# Side-chain swaps in a minibinder against a DUF982 protein

The target is a DUF982 domain-containing protein, possibly represented here by a single domain.

Target sequence: MRDEQFDVPVVIESGRTGQLLTVTGTVQAASLLVDKWPQAKRGPKYRSALKAMMDAMEQRRAVGTARRAFTAAAREAHVFVGEDRH

The 92-residue minibinder starts as: SIVEMQLEQEIELINKAVRATKDPLARRFLRWSKRYLYRLKRKGQRRALAKWIPFLSRPVKKIYERIENGEIEENFEDDAEEKAEEAADEAQ

Structure prediction before any mutation:
């Protein structure tokens, strides 16, 4: 088991100020889901994303699939900004 | 050592959070965090421990504080479904 790095970092809005946060790996993403994700926006995509992060860190799921699940949770929460292709 | 004391404190915090939360995904994250930190210790990766202990402490403390403040309610009627999911995950 280990932290898996995203091939394409995911950019989300963080907090009420709209600050941008670049998410580069599965442990960071899981921590954000647990720590910073608003309770009201914890729908089915949120739970699928957290499960996908755990699966990827246990080498039971491809990191790219987990990143896409995290992106879906960010879209569900209306905090998705884009991908940092560099 | 300072890093070993910080690790013991973090493990104690994680254990308290596991006992205090019924959310199966939160419990899975907490158990994973504990295993990850022990793996770093076993591999002698002290710099990684120093980095990841404070990083993982924030979400663990947030879970614990919400429970102490009564912000996370125990939903006994909904717990059966969540416990079934947790049991199914552990059976794999």
């Amino acid at each position: 088991m280990r932290d898996e790095q995203f091939d394409v970092p995911v950019v989300i809005e963080s907090g009420r100020t709209g600050q941008l946060l670049t998410v580069t790996g599965t442990v960071q993403a899981a921590s954000l889901l647990v720590d910073k994700w608003p309770q009201a926006k914890r729908g089915p995509k949120y739970r699928s994303a957290l499960k996908a992060m755990m699966d990827a860190m246990e080498q039971r799921r491809a990191v790219g699939t987990a990143r896409r699940a995290f992106t879906a949770a960010a879209r569900e929460a209306h905090v998705f900004v884009g991908e940092d292709r560099h | 050592s300072i890093v070993e004391m910080q690790l013991e404190q973090e493990i104690e915090l994680i254990n308290k959070a596991v006992r205090a939360t019924k959310d199966p995904l939160a419990r899975r994250f907490l158990r994973w965090s504990k295993r990850y930190l022990y793996r770093l210790k076993r591999k002698g990766q002290r710099r990684a421990l120093a980095k990841w202990i404070p990083f993982l402490s924030r979400p663990v403390k947030k879970i614990y504080e919400r429970i102490e403040n009564g912000e996370i309610e125990e939903n006994f009627e909904d717990d059966a479904e969540e416990k079934a999911e947790e049991a199914a995950d552990e059976a794999q």

The site is mostly helical. Target residues V27, A30, V34, L50, M54 and M57 form a nonpolar patch, accompanied by charged residues such as E4, D35, R47, D55 and E58. The binder meets it with helices 2 and 3. Every structure and effect on binding described here is predicted by computation, not measured.

Each variant makes two swaps in the binder, starting from the best design so far, and is compared with that design.

## 1. P59->N and Q92->F

Binder P59, in helix 3, rests against target S31 and V34, while the terminal Q92 has no steady partner. The variant scores below the starting design, which is kept. It cannot be placed on the target with confidence, so there are no new contacts to explain the drop.

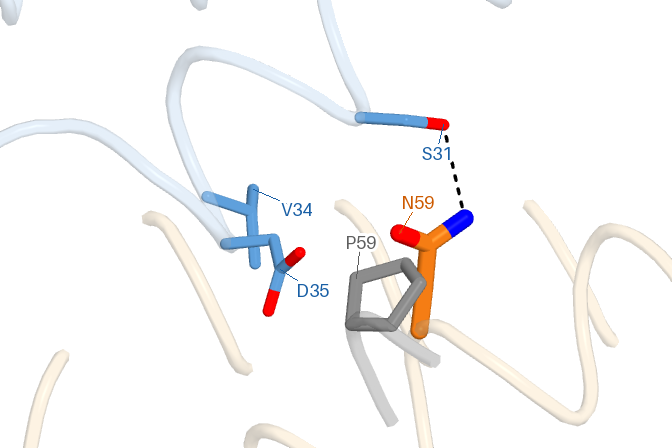
P59->N beside target S31, V34 and D35, with the old side chain gray, the new one orange and target residues blue. Only one of the repeated predictions is pictured each time, with dashes for its possible hydrogen bonds; only those that persist from model to model count as bonds in the text.

## 2. W32->V and W52->Y

Binder W32 touches target M1, V27 and M57, and binder W52 also leans on V27. The modelled interaction gets much stronger, and both swaps are carried forward.

The binder shifts. V32 sits against target M54, M57 and E58, while Y52 keeps target V27 and hydrogen-bonds to E4. Binder Y36 now reaches target V27 and M57, and binder R39 bonds to the M57 backbone, although binder D23 loses its salt bridge to target R47. Less bulk may let helix 2 settle closer, but neither swap can be credited alone.

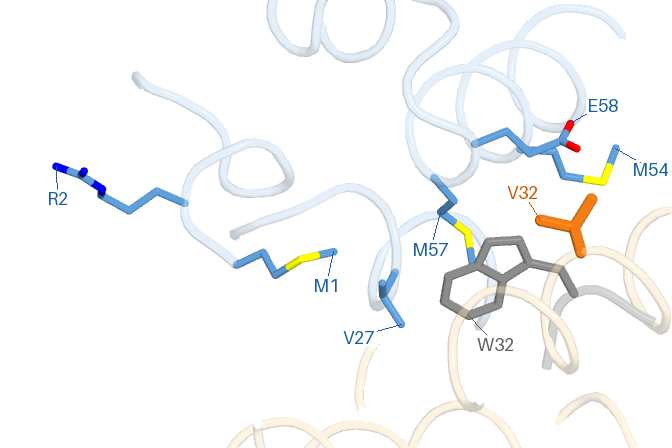
W32->V among target M1, V27, M54, M57 and E58.

## 3. R28->L and Q45->I

Binder R28 lies on target M54 and forms salt bridges with D55 and E58; Q45, in a binder loop, touches target M1. Predicted affinity is much lower. The binder docks differently, with L28 on target V27 and A30, and I45 on target R47. In this setting, trading a charge for more nonpolar surface may favor a competing orientation.

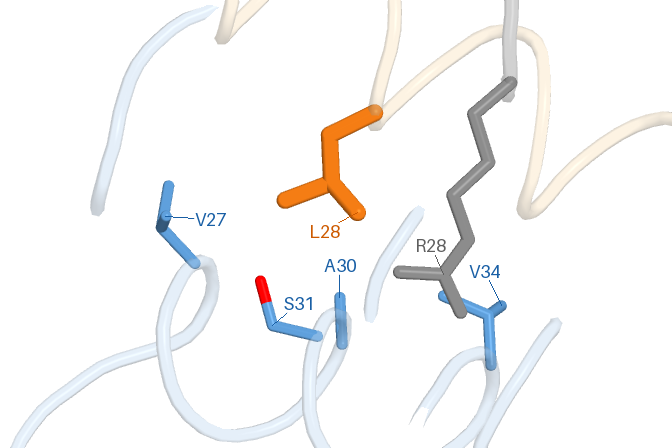
R28->L near target V27 and A30, with the old binder laid onto the new pose.

## 4. R28->L and E81->D

Leucine again replaces the arginine paired with target D55 and E58, and the second swap shortens binder E81, which only grazes target K51. This scores far below the best design so far. L28 again lands on target V27 and A30 in a different pose, and D81 has no stable contact. The repeat suggests that the shared swap drives the reorientation, at least in this version of the binder.

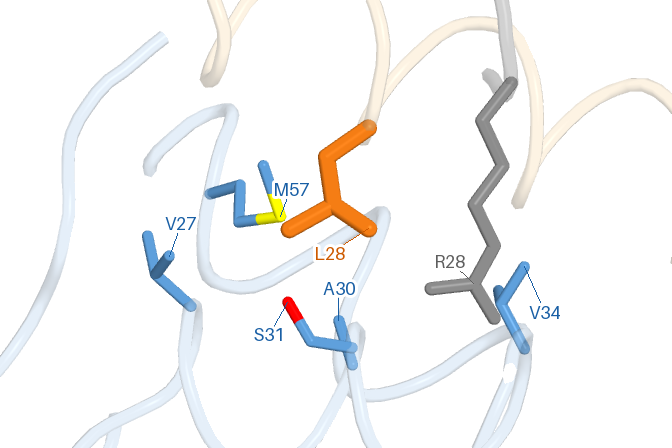
R28->L near target V27, A30 and M57, with the old binder superposed on the new pose.

## 5. Y36->D and E85->Q

Binder Y36 covers target V27 and M57, whereas E85 in helix 4 has no lasting contact. The modelled interaction gets much weaker, and no reliable pose emerges. The likely cause is aspartate, whose charge is costly to bury against nonpolar side chains.

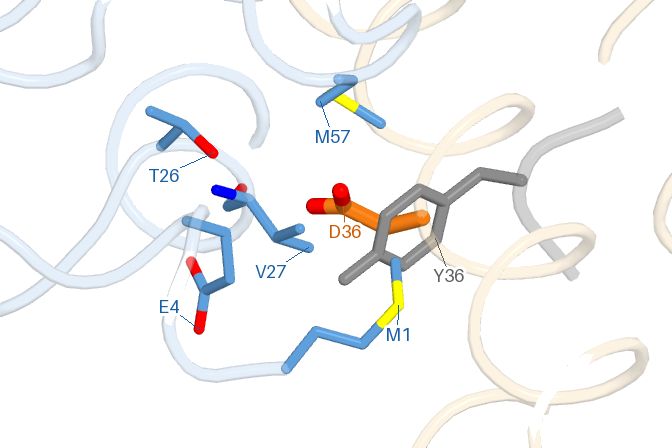
Y36->D near target E4, V27 and M57, with the variant laid onto the earlier design's pose.

## 6. F55->I and R66->M

Binder F55 touches target V27 and Q28 and makes a backbone hydrogen bond to S31. Binder R66 sits near another positive charge, target R42. Predicted affinity is higher, making this the best design so far.

I55 keeps the backbone bond, and M66 just brushes target Q39 and R42. Binder R58 is no longer close to target K36, though binder R35 loses a salt bridge to target E58. Reduced charge repulsion could explain the gain, but the swaps are not tested separately.

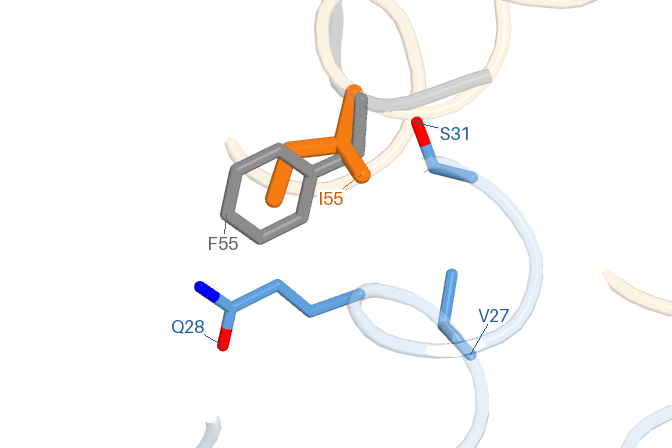
F55->I beside target V27, Q28 and S31.

## 7. Y52->N and D79->G

Binder Y52 contacts target V27 and hydrogen-bonds to E4; the binder's D79 is a loop residue with no regular partner. The variant scores about level with the best design so far and is not adopted. N52 only skims target V27, and binder L40 leaves target M1. The tyrosine's contacts apparently contribute little.

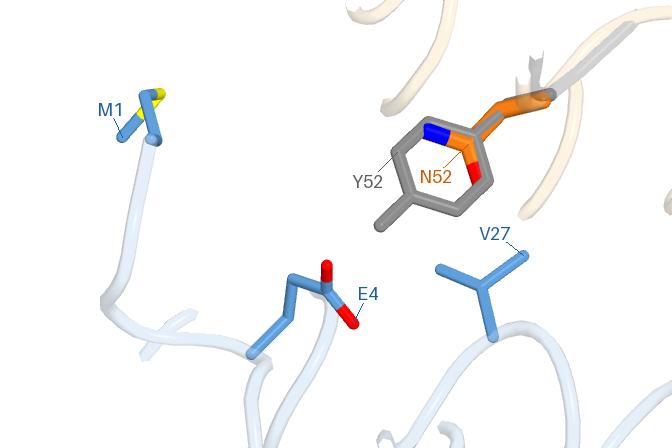
Y52->N beside target M1, E4 and V27.

## 8. L25->P and F29->A

Binder L25 meets target L50 and K51, and binder F29 nestles among target A30, V34 and M54. Predicted affinity is far lower, and the binder's placement becomes uncertain. Either swap could be responsible: proline can disrupt helix 2, and alanine removes the ring covering the nonpolar patch.

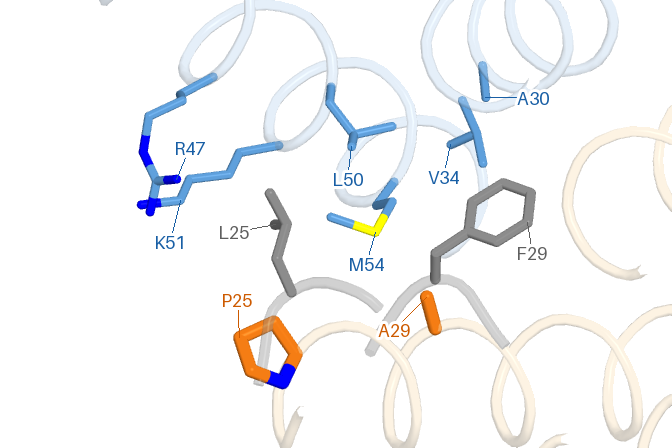
F29->A and L25->P near target A30, V34, L50, K51 and M54, with the variant laid onto the earlier design's pose.

## 9. F29->Y and I55->L

These conservative swaps alter the ring on target A30, V34 and M54 and the residue whose backbone bonds to target S31. The modelled interaction gets weaker.

Y29 keeps the same neighbors, and L55 adds packing against target V27, Q28 and S31. However, binder P59 loses target D35, and binder R28 nears the like-charged target R60. A hydroxyl in nonpolar surroundings may be the cost, though the contacts do not settle it.

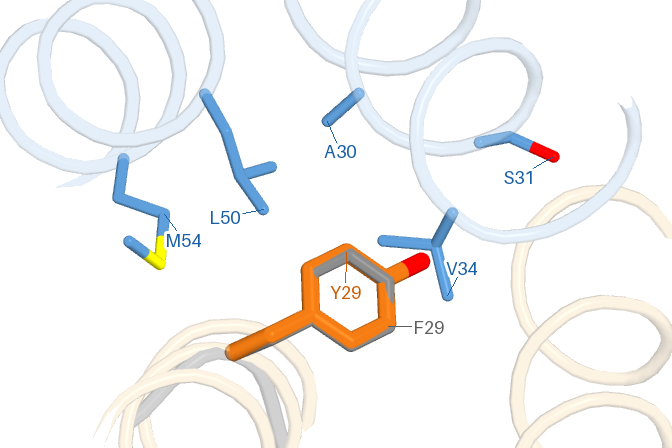
F29->Y among target A30, V34 and M54.

## 10. R28->H and Y52->N

Binder R28 pairs with target D55 and E58, and binder Y52 bonds to target E4. Predicted affinity is essentially unchanged, so neither swap is kept. H28 stays on target M54 without the salt bridges, and N52 makes only glancing contact. New links may compensate: binder R35 pairs with target E58, and binder Y36 hydrogen-bonds to target E4.

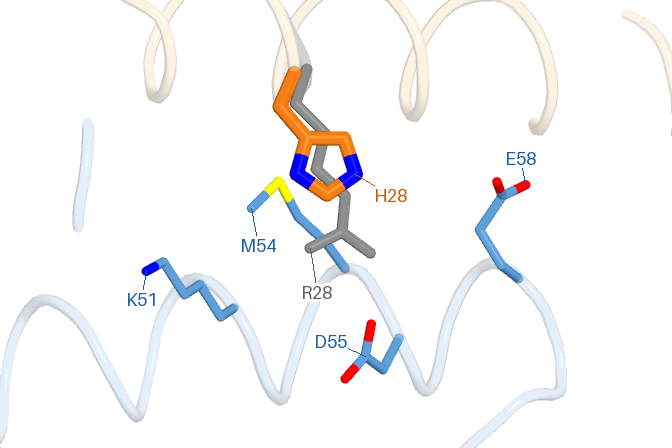
R28->H beside target M54, D55 and E58.

## 11. F29->I and K62->R

Binder F29 lies on target A30, V34 and M54, and binder K62 on target D35. The variant scores far below the best design so far.

I29 trades target A30 for L50, while R62 adds target V34 but approaches the positive R42. Binder R39 loses its hold on target M57 and Q59. A branched side chain probably cannot fill the space as a flat ring does, and repulsion may add to the loss.

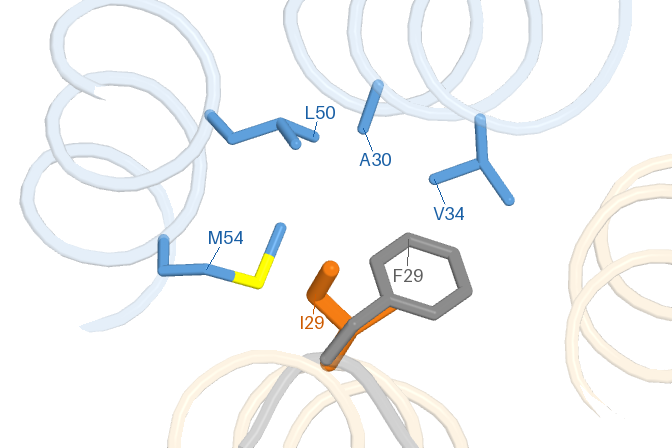
F29->I among target A30, V34, L50 and M54.

## 12. Y52->M and K62->R

Binder Y52 touches target E4 and V27, and binder K62 rests on target D35. The modelled interaction holds steady, and the best design so far stays. M52 keeps both neighbors without the hydrogen bond, and R62 remains on D35. Since arginine is tolerated here, F29->I is the likelier cause of the previous loss.

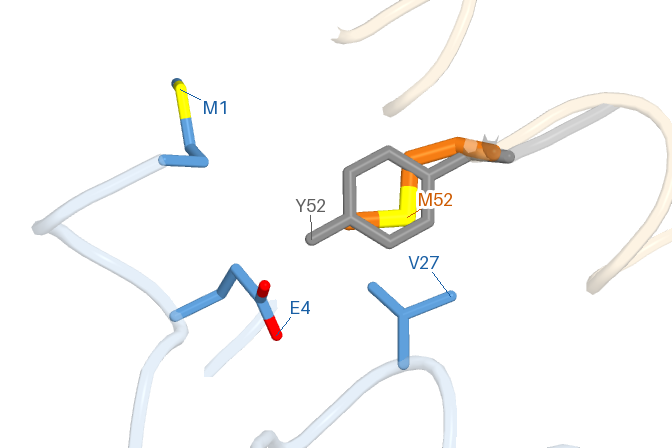
Y52->M beside target M1, E4 and V27.

## 13. Y36->L and P59->V

Binder Y36 lies across target V27 and M57, and binder P59 against target S31, V34 and D35. Predicted affinity is much lower.

L36 retains its partners and adds target E4, while V59 loses D35. Helix 3 also gives up its hydrogen bonds to target E4 and S31, and binder I63 leaves target V34. Branched valine may wedge that helix away, or leucine may be a poor substitute for the ring.

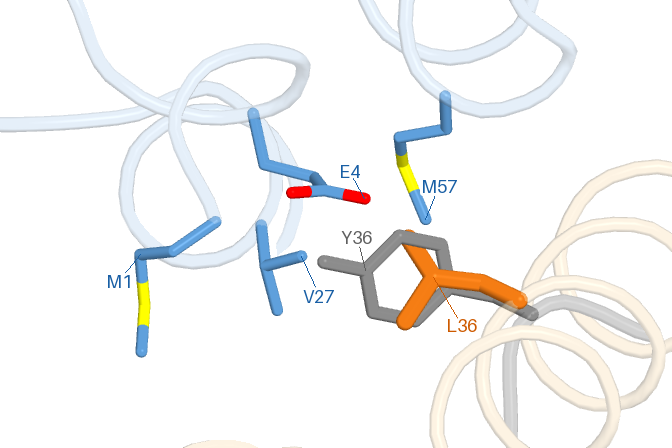
Y36->L beside target E4, V27 and M57.

## 14. V32->N and K62->Y

Binder V32 fits against target M54, M57 and E58, and binder K62 touches target D35. The modelled interaction gets far weaker.

In a shifted pose, N32 hydrogen-bonds to target E58 and Y62 to target Q39, but binder positions 32, 36 and 39 all lose target M57. The added hydrogen bonds seemingly fail to repay the lost fit around that methionine.

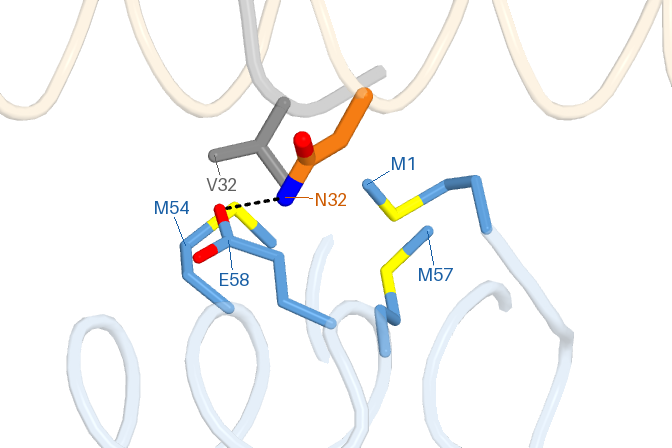
V32->N among target M1, M54, M57 and E58.

## 15. R28->L and R39->W

Binder R28 bridges to target D55 and E58, while binder R39 bonds to the backbone of target M57 and touches Q59. The variant scores on a par with the best design so far and is set aside.

This time L28 stays by target K51 and M54, W39 meets target M1, and binder R35 pairs with target E58. The contrast with variants 3 and 4 suggests that leucine's effect depends on the surrounding sequence.

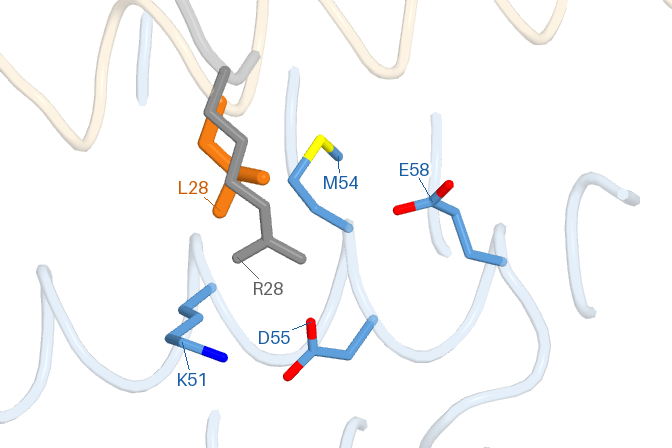
R28->L beside target K51, M54, D55 and E58.

## 16. R28->Q and P59->A

Besides its salt bridges, binder R28 touches target M54; binder P59 meets target S31, V34 and D35. Predicted affinity is about the same, and nothing is carried forward. Q28 keeps M54, binder R35 picks up target E58, and A59 retains S31 and V34. Alanine may be compact enough to stand in for proline.

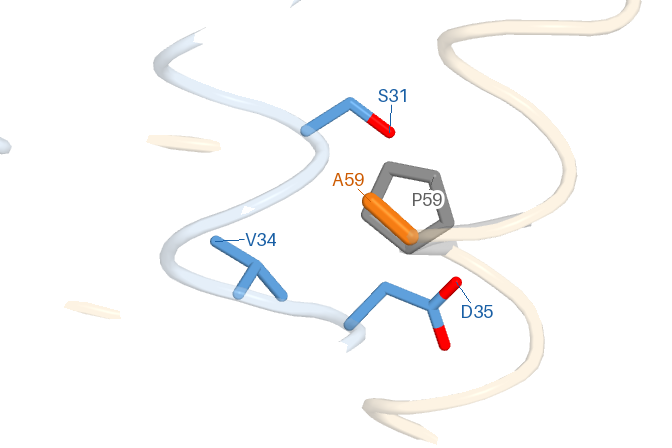
P59->A beside target S31, V34 and D35.

## 17. R39->Y and Q45->M

Binder R39 engages target M57 and Q59, and binder Q45 now only brushes target M1. The modelled interaction is neither clearly stronger nor weaker, so the swaps are dropped. Y39 scarcely reaches M1, and M45 has no consistent contact. The arginine's bond to the target backbone appears dispensable, perhaps offset by binder R35 pairing with target E58.

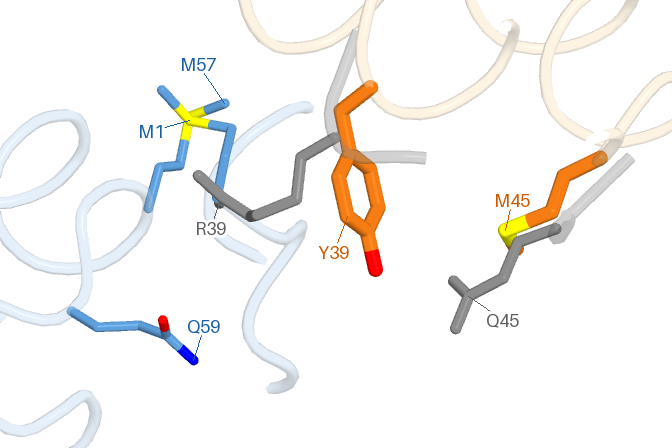
R39->Y and Q45->M near target M1, M57 and Q59.

## 18. R28->Y and P59->A

Tyrosine replaces the arginine on target M54, D55 and E58, and alanine the proline on target S31, V34 and D35. The variant scores roughly even with the best design so far, which stands. Y28 covers M54 and hydrogen-bonds to D55, A59 keeps S31 and V34, and binder R35 bridges to E58. Position 28 seems permissive while it stays on target M54.

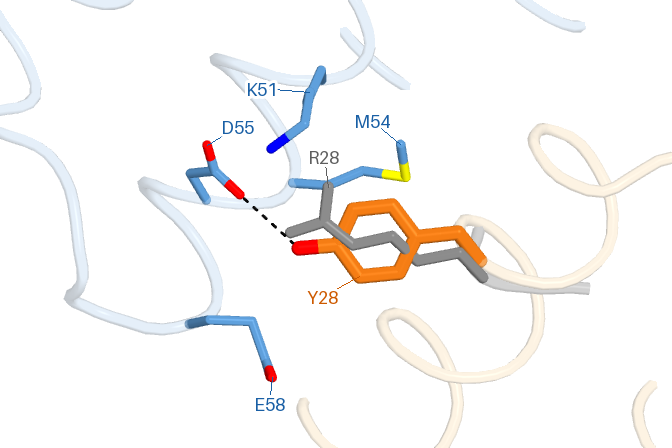
R28->Y beside target K51, M54, D55 and E58.

## 19. F29->D and Y52->I

Binder F29 contacts target A30, V34 and M54, and binder Y52 contacts target E4 and V27. Predicted affinity is far lower, with no dependable pose. Because position 52 tolerates other swaps, the charge introduced at the nonpolar patch is the probable cause.

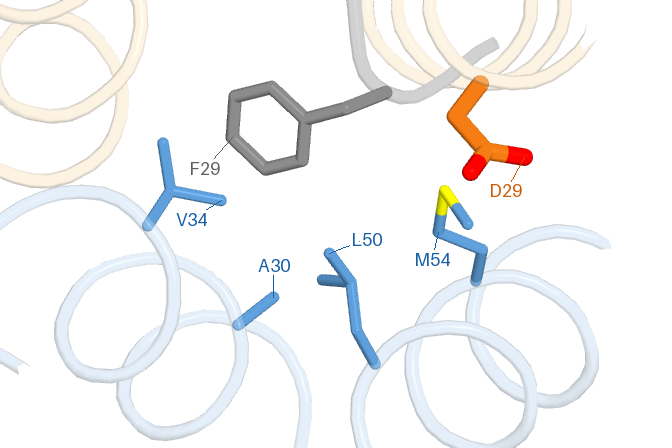
F29->D near target A30, V34, L50 and M54, with the variant laid onto the earlier design's pose.

## What the target wants from a binder

The best design overall is variant 6, which carries W32->V, W52->Y, F55->I and R66->M. Its interface is modelled with confidence, and its predicted affinity is much higher than the starting design's.

Final sequence: SIVEMQLEQEIELINKAVRATKDPLARRFLRVSKRYLYRLKRKGQRRALAKYIPILSRPVKKIYEMIENGEIEENFEDDAEEKAEEAADEAQ

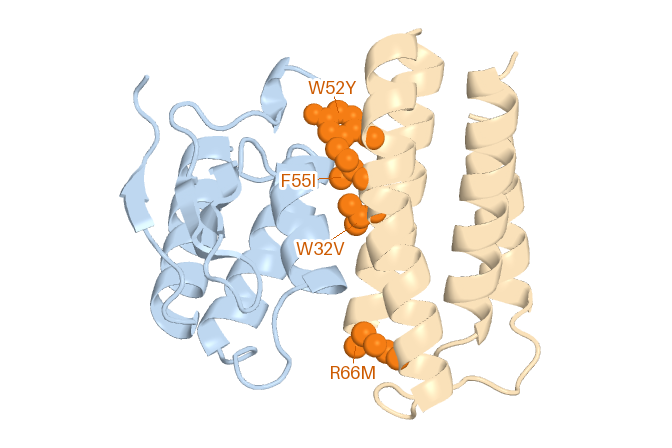
The final complex, with the target pale blue, the binder pale orange and side chains that differ from the start as orange spheres.

The predictions favor close nonpolar packing from binder helix 2. The clearest case is phenylalanine at 29, against target A30, V34 and M54: every variant replacing it scores lower. They also favor a small nonpolar side chain at 32 and tyrosine at 36, both on target M57, with binder L25 covering target L50. These readings are inferences from paired swaps.

On helix 3, the predictions favor compact proline or alanine at 59, facing target S31 and V34, and isoleucine at 55 together with an uncharged residue at 66, near target R42. Binder positions 28, 39 and 52 accept varied side chains despite their salt bridges and hydrogen bonds, although leucine at 28 risks a different pose.

The changes to avoid, by these predictions, are polar or charged replacements at binder positions 29, 32 and 36, loss of the rings at 29 and 36, and positive charge close to target R42.